A binder for this site on the TnsA endonuclease N-terminal domain-containing protein, from unclassified Candidatus Rokubacteria, had to satisfy two kinds of chemistry at once. Aromatic rings, prolines and leucines offered nonpolar surface to bury, while nearby aspartates, glutamines and threonines would need new partners for any water they gave up. The starting binder was a nanobody, and each variant was compared with the running best. All structures and binding outcomes described here were computed, not measured.

Target sequence: MPKKRPGQQGVEAIQFAHGTESEFARLLTFYGVPWQYEPTTFPLDWDDQGRVIEAFTPDFYLPDQDLYIELTTKEQRLITAKHRKIRKAQALHPDLKIRLLSRKDCLALARKFGWRKGTTDNPRE

Starting nanobody: QVQLVESGGGLVQPGRSLRLSCAASGYTRRIYYMAWYRQAPGKQRELVASIVSGGSTNYADSVKGRFTISRDNGKNTVYLQMNSLKPEDTAVYYCNVDIERYWGQGTQVTVSS

Predicted structure:
Amino acid sequence: MPKKRPGQQGVEAIQFAHGTESEFARLLTFYGVPWQYEPTTFPLDWDDQGRVIEAFTPDFYLPDQDLYIELTTKEQRLITAKHRKIRKAQALHPDLKIRLLSRKDCLALARKFGWRKGTTDNPRE
Amino acid sequence: QVQLVESGGGLVQPGRSLRLSCAASGYTRRIYYMAWYRQAPGKQRELVASIVSGGSTNYADSVKGRFTISRDNGKNTVYLQMNSLKPEDTAVYYCNVDIERYWGQGTQVTVSS
């Protein structure tokens, strides 16, 4: 039996910023991949008083994979800007794992991580 | 349920030292950001110091050279060593995990003759 996912946010209870986020959450849920929506904000830059002046909140966290996901569009300048934020975050947190994920790759990722055959929810490809 | 418990506050004379501690429990992810804030009566809460999981630190100008933030990754605990304390350091000091998201109850620091 699949393990019950305590603390999993319901898709209907979340105000998503964009339809692609809700679609990905439904996809992860369908394949039994635990997820959290925007659970962590990473500081990226500070002013002279030590106040945070730039921060980054990835769209999803996948606890079974210890992986953050940022969804992106096809527009290159937006992709480039997101890569810059991810590089800053990884420099400040060397063991931080973030993937920038396009819509076309969402299904493959959800299936890859999805639970199978009644084992604990930690699938391998 | 995330809980943050501060300790180490008190009344001290100017020029003396205090060490604050804050232990986080119930946080199920890796903690990437820990900070100390303070609030004096009638003033806004202000950042004192922060530390990220990679070890980088940031300080308010008013405490640089006197205060040192550190963390024990194995215990999810952040510390603030406060040296050369001044009356203007008098405030309630709050522990913060995850940029302004989780807060402790605060611990009073009073620096007075």

Residues are numbered sequentially along each chain, not by an antibody scheme. Every mutation was in the binder, in or near its binding loops CDR1, CDR2 and CDR3.

The variant with histidine in place of Tyr32, phenylalanine in place of Val52 and serine in place of Ile99 looked, in prediction, like a far worse binder than the starting design. Tyr32 in CDR1 had rested against the target's Phe42, Tyr68, His93 and Leu96. The binder's Val52 in CDR2 had met target Trp46, Leu92 and His93, and Ile99 in CDR3 had covered target Thr41, Pro43 and Val52. No reliable pose emerged, and the loss could not be assigned to any one mutation.

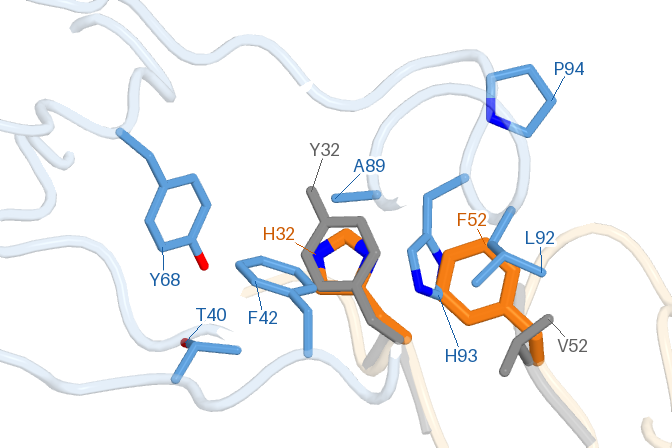
Histidine in place of Tyr32 and phenylalanine in place of Val52, laid onto the earlier pose near target Phe42, Tyr68 and His93, with old side chains gray, new ones orange and target residues blue. Dashes in these pictures mark polar contacts in a single prediction; the discussion ignores those that don't recur across predictions.

Against the target, histidine in place of Arg29 made for a far worse predicted binder. This CDR1 arginine had hydrogen-bonded to target Gln36, Thr40 and the backbone of Pro39, while lying against Pro39 and Tyr61. The variant could not be placed with confidence. Histidine, shorter and mostly uncharged, probably could not span the same partners.

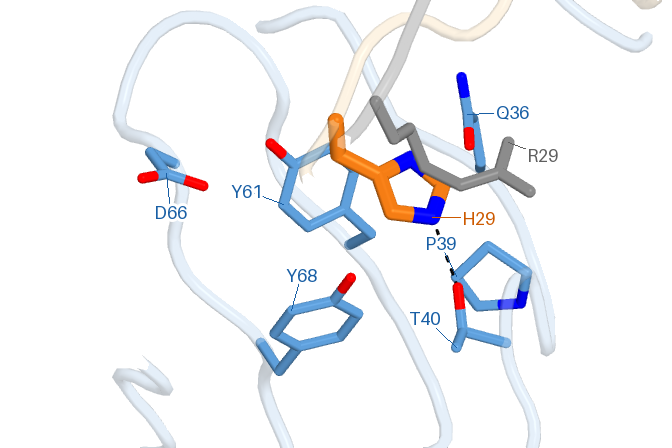
Histidine in place of Arg29, with target Gln36, Pro39, Thr40 and Tyr61.

Next came histidine in place of Ser53, which tended to leave predicted binding alone. The CDR2 serine had hydrogen-bonded to target His93, whereas the histidine only grazed target His93 and Asp95. Hydrogen bonds appeared at binder Tyr27, Thr28 and Arg101, but the backbone bond between binder Gly54 and target Leu92 disappeared. Gains and losses may have cancelled, and the starting design stayed.

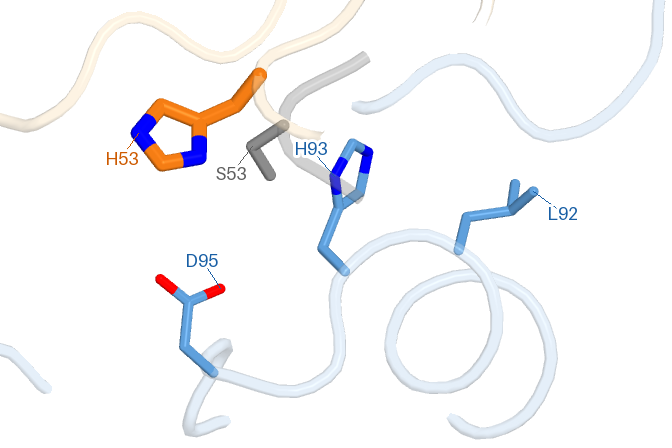
Histidine in place of Ser53, with target Leu92, His93 and Asp95.

In predicted binding, the variant with aspartate in place of Thr28 was improved. The CDR1 threonine had made no steady contact, while the aspartate hydrogen-bonded to target Gln36. A carboxylate is a good acceptor for a glutamine amide, which plausibly explained the gain. This variant became the running best.

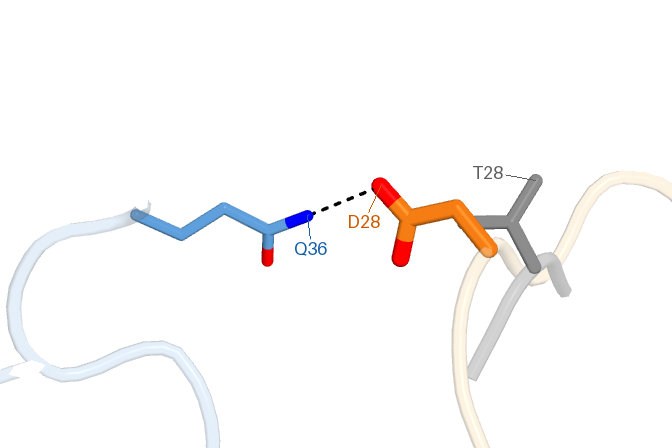
Aspartate in place of Thr28, with target Gln36.

With arginine in place of Tyr33, the design was predicted to underperform the running best by a wide margin. The CDR1 tyrosine had lain against target Pro43, and without it the model found no dependable arrangement. Aromatic faces pair well with proline rings, so a flexible, charged chain was probably a poor substitute.

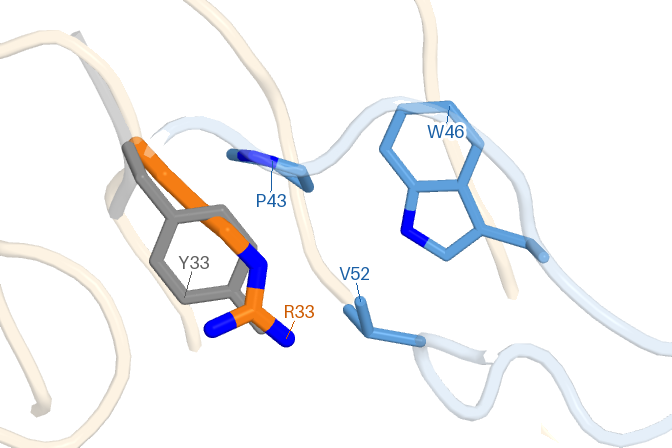
Arginine in place of Tyr33, laid onto the earlier pose near target Pro43, Trp46 and Val52.

The variant with leucine in place of Tyr32, valine in place of Gly54 and methionine in place of Ile99 was expected to bind about as well as the running best. Leucine kept target Phe42 and His93 but let go of Leu96. Valine, in CDR2, preserved the backbone bond to target Leu92 and added packing on Leu92 and Pro94, while methionine extended the isoleucine's contacts to target Phe42 and Ala55. Losses elsewhere, including the bond from binder Arg29 to target Thr40, may have offset the added packing. None of these mutations was kept.

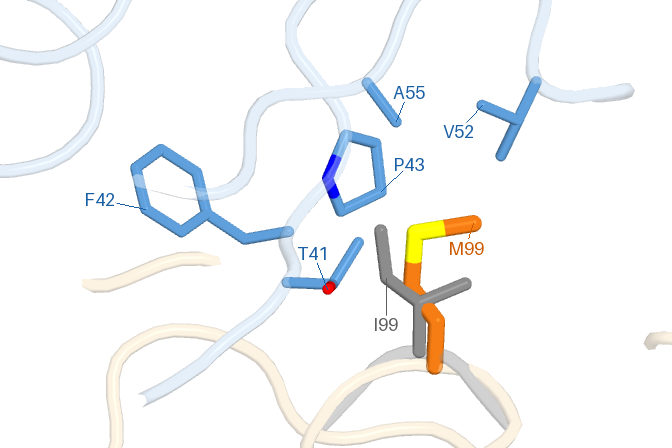
Methionine in place of Ile99, with target Thr41, Phe42, Pro43, Val52 and Ala55.

The variant with phenylalanine in place of Arg101 looked like a much weaker binder in the model. The CDR3 arginine had touched target Pro39 and hydrogen-bonded to its backbone, a bond that a phenyl ring cannot make. The pose shifted, and the ring lay against target Lys3, Lys4 and Arg5 instead. The lost bond, the new aromatic bulk or both may have been responsible.

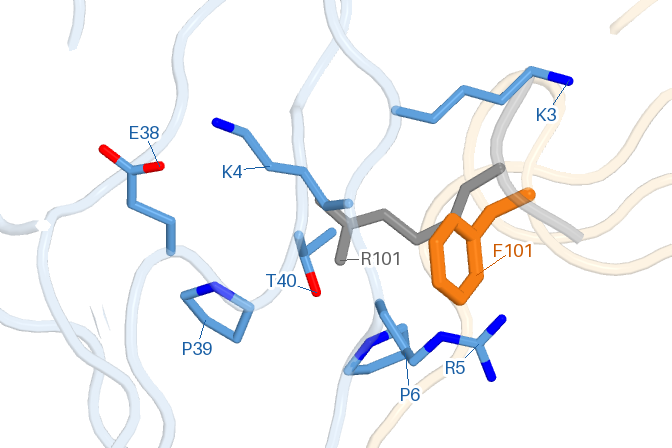
Phenylalanine in place of Arg101, with target Lys3, Lys4, Arg5 and Pro39.

Against the target, tyrosine in place of Ser50, tryptophan in place of Ser56 and glutamine in place of Asp98 made for a worse predicted binder. The CDR2 serines had only brushed target Trp46 and Leu92, respectively. Tyrosine now met target Pro43 and Trp46 and bonded to His93, while tryptophan lay against target Phe42, His93, Asp95 and Leu96 and bonded to Tyr68. In CDR3, glutamine lost the aspartate's faint contact with target Pro39 and Thr40. The new contacts belonged to a different pose, suggesting that the large rings had displaced the existing fit.

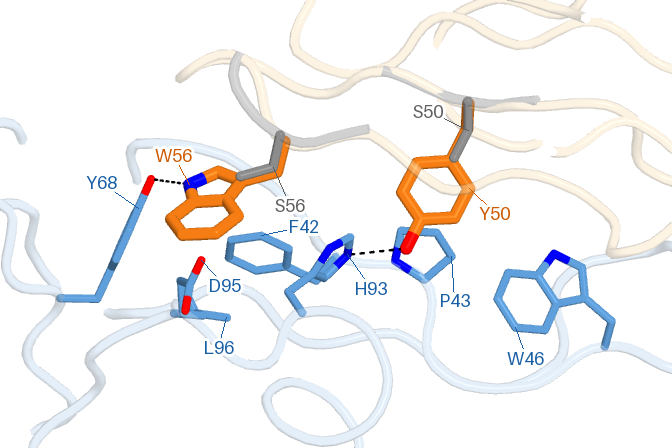
Tryptophan in place of Ser56 and tyrosine in place of Ser50, with the old binder laid onto the new pose near target Phe42, Trp46, Tyr68 and His93.

Then came tryptophan in place of Tyr32, which left computed binding about where it was. The indole kept the tyrosine's contacts with target Phe42, His93 and Leu96, reached Thr40 and hydrogen-bonded to Tyr68. The contacts did not explain why these additions brought no benefit, and tyrosine stayed.

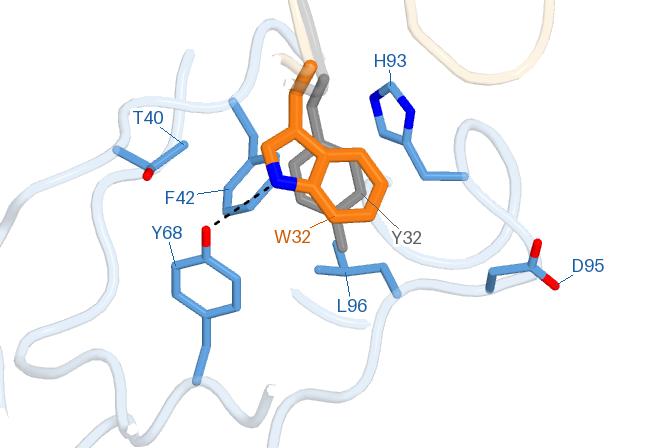
Tryptophan in place of Tyr32, with target Thr40, Phe42, Tyr68, His93 and Leu96.

In modelled binding, the variant with tyrosine in place of Arg29, glycine in place of Ser53 and serine in place of Ile99 was severely impaired. It removed the arginine's polar network, the hydroxyl that had faced target His93 and the nonpolar cover over target Pro43. No trustworthy pose remained. The earlier single mutation made Arg29 a suspect, although any of these changes could have contributed.

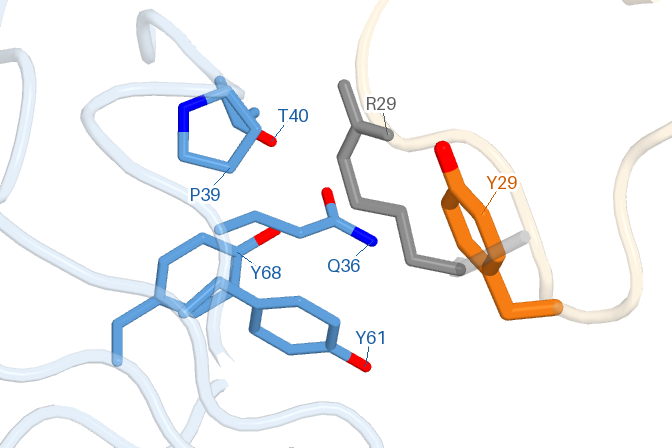
Tyrosine in place of Arg29, laid onto the earlier pose near target Gln36, Pro39, Thr40 and Tyr61.

With leucine in place of Ile99, the design was predicted to match the running best. Both isomers covered the target's Thr41, Pro43 and Val52, so this patch seemed indifferent to where the side chain branched. The running best kept its isoleucine.

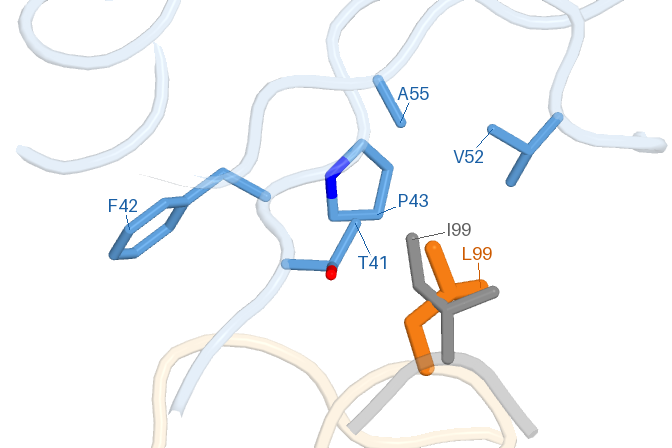
Leucine in place of Ile99, with target Thr41, Pro43 and Val52.

The variant with glutamate in place of Arg29, threonine in place of Val52 and asparagine in place of Arg101 was expected to bind far worse. Both arginines had bonded to the backbone of target Pro39, and the valine had sat against target Trp46 and His93. Glutamate reversed a charge and threonine brought a hydroxyl to a packing position, but with no credible pose these remained only possible causes.

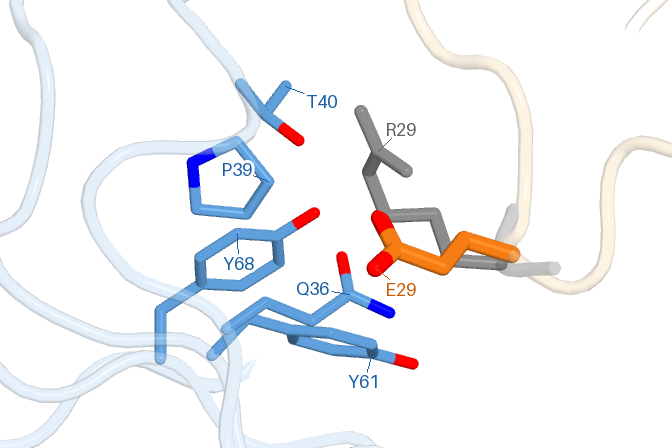
Glutamate in place of Arg29, laid onto the earlier pose near target Gln36, Pro39, Thr40 and Tyr61.

The variant with isoleucine in place of Tyr32, isoleucine in place of Val52 and leucine in place of Ile99 looked, in prediction, like a better binder than the running best. Binder Ile32 retained only target Phe42, and binder Leu99 only target Thr41 and Pro43. Binder Ile52, one carbon larger than valine, added target Pro43 and Leu92 to Trp46 and His93. Elsewhere, binder Gly54 and Asp98 gained hydrogen bonds to target His93 and Thr40, respectively, while binder Arg29, Lys64 and Arg101 lost theirs to target Thr40, Asp48 and Pro39. Fuller packing at binder position 52 was a plausible cause, but no variant isolated it. All three mutations were carried forward alongside Asp28.

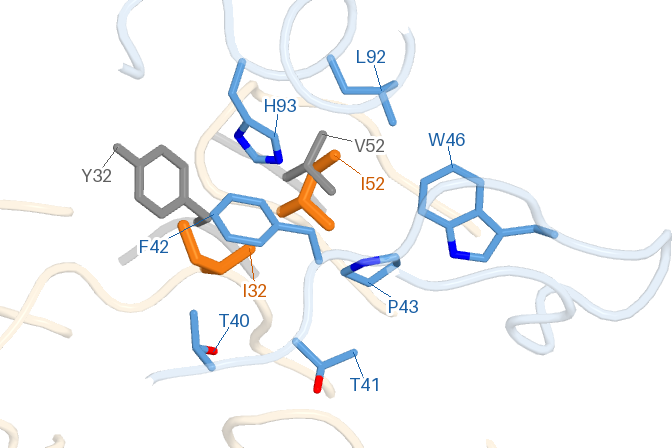
Isoleucine in place of both Tyr32 and Val52, with target Phe42, Pro43, Trp46, Leu92 and His93.

Against the target, asparagine in place of Tyr27 made for a poorer binder in the model. The CDR1 tyrosine had only skimmed target Pro39 and Thr40, and asparagine made no lasting contact. However, binder Arg29 came away from target Tyr61, and binder Arg30 lost its salt bridge to target Asp95 and its packing on Leu96. The ring may have helped hold the loop in position.

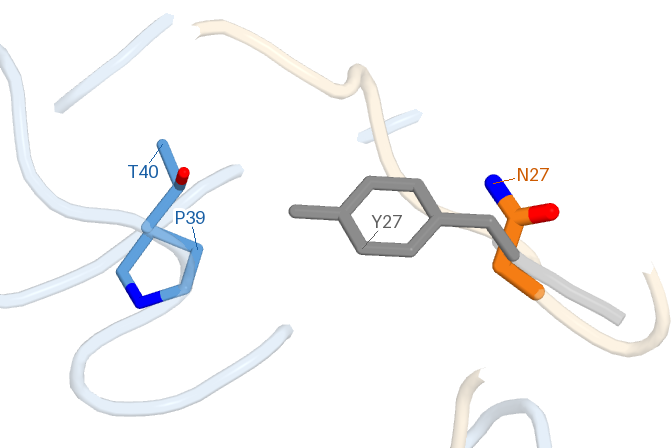
Asparagine in place of Tyr27, with target Pro39 and Thr40.

Next was alanine in place of Ser50, which greatly worsened predicted binding. The serine had made only glancing contact with target Trp46, yet removing its hydroxyl left the complex without a well-defined pose. The interface contacts did not account for this result.

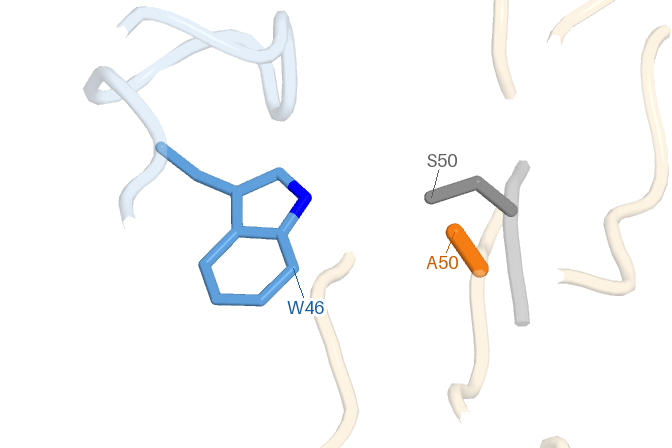
Alanine in place of Ser50, with target Trp46.

In computed binding, the variant with threonine in place of Arg101 was essentially unchanged. By now the arginine lay only lightly against target Glu38 and Pro39, so there was probably little to lose. Threonine made no steady contact, and the bond from binder Asp28 to target Gln36 lapsed. The contrast with phenylalanine could have reflected either the smaller side chain or the altered background. Arginine was retained.

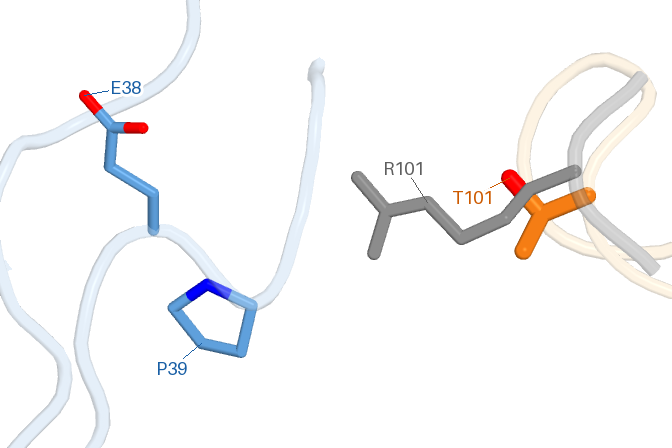
Threonine in place of Arg101, with target Glu38 and Pro39.

With histidine in place of Ser53, now on the updated background, the design was predicted to outperform the running best. Where serine had bonded to target His93, the imidazole settled against target His93, Asp95 and Leu96 and hydrogen-bonded to Asp95, although binder Arg30 gave up its salt bridge to that aspartate. The same mutation had earlier been neutral, so the intervening changes had probably allowed the ring to sit closer. It was kept.

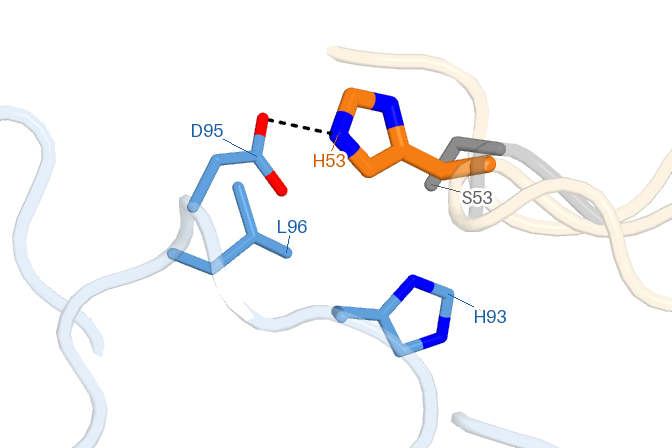
Histidine in place of Ser53, with target His93, Asp95 and Leu96.

This variant was the best overall, carrying Asp28, Ile32, Ile52, His53 and Leu99. It was predicted to bind far better than the starting nanobody, and its interface was modelled with confidence.

Final sequence: QVQLVESGGGLVQPGRSLRLSCAASGYDRRIIYMAWYRQAPGKQRELVASIIHGGSTNYADSVKGRFTISRDNGKNTVYLQMNSLKPEDTAVYYCNVDLERYWGQGTQVTVSS

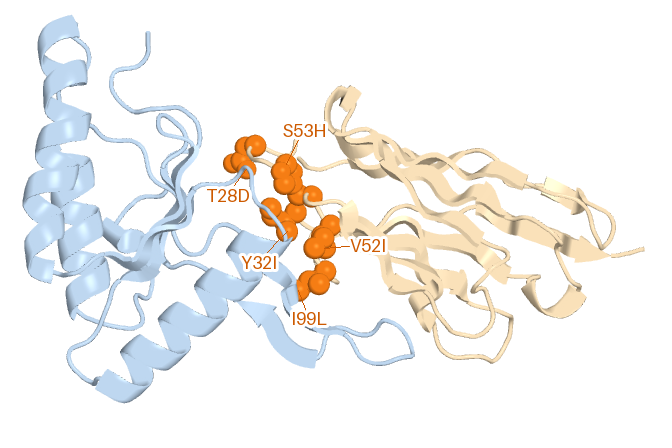
The whole final complex, with the target pale blue, the binder pale orange and the side chains that differ from the start as orange spheres.

The predictions favored a binder with medium-sized aliphatic side chains over the target's nonpolar surface: Ile32 on target Phe42, Ile52 among target Pro43, Trp46, Leu92 and His93, and Leu99 on target Thr41 and Pro43. These helped as a set, although positions 32 and 99 tolerated other hydrophobic residues. The binder's aromatic Tyr33 completed the cover over target Pro43.

Around that core, the predictions favored the binder's long Arg29 against target Pro39 and Tyr61, and, on the later background, His53 bonded to target Asp95. Binder Arg30, never varied, supplied a salt bridge to target Asp66. Aspartate at binder position 28 also helped, though its bond to target Gln36 was not among the final contacts. The predictions argued against replacing the binder's Arg29, putting arginine at 33 or phenylalanine at 101, and, less certainly, adding large rings at 50 and 56 together. They also favored keeping binder Tyr27 and Ser50, which mattered despite having little direct contact with the target.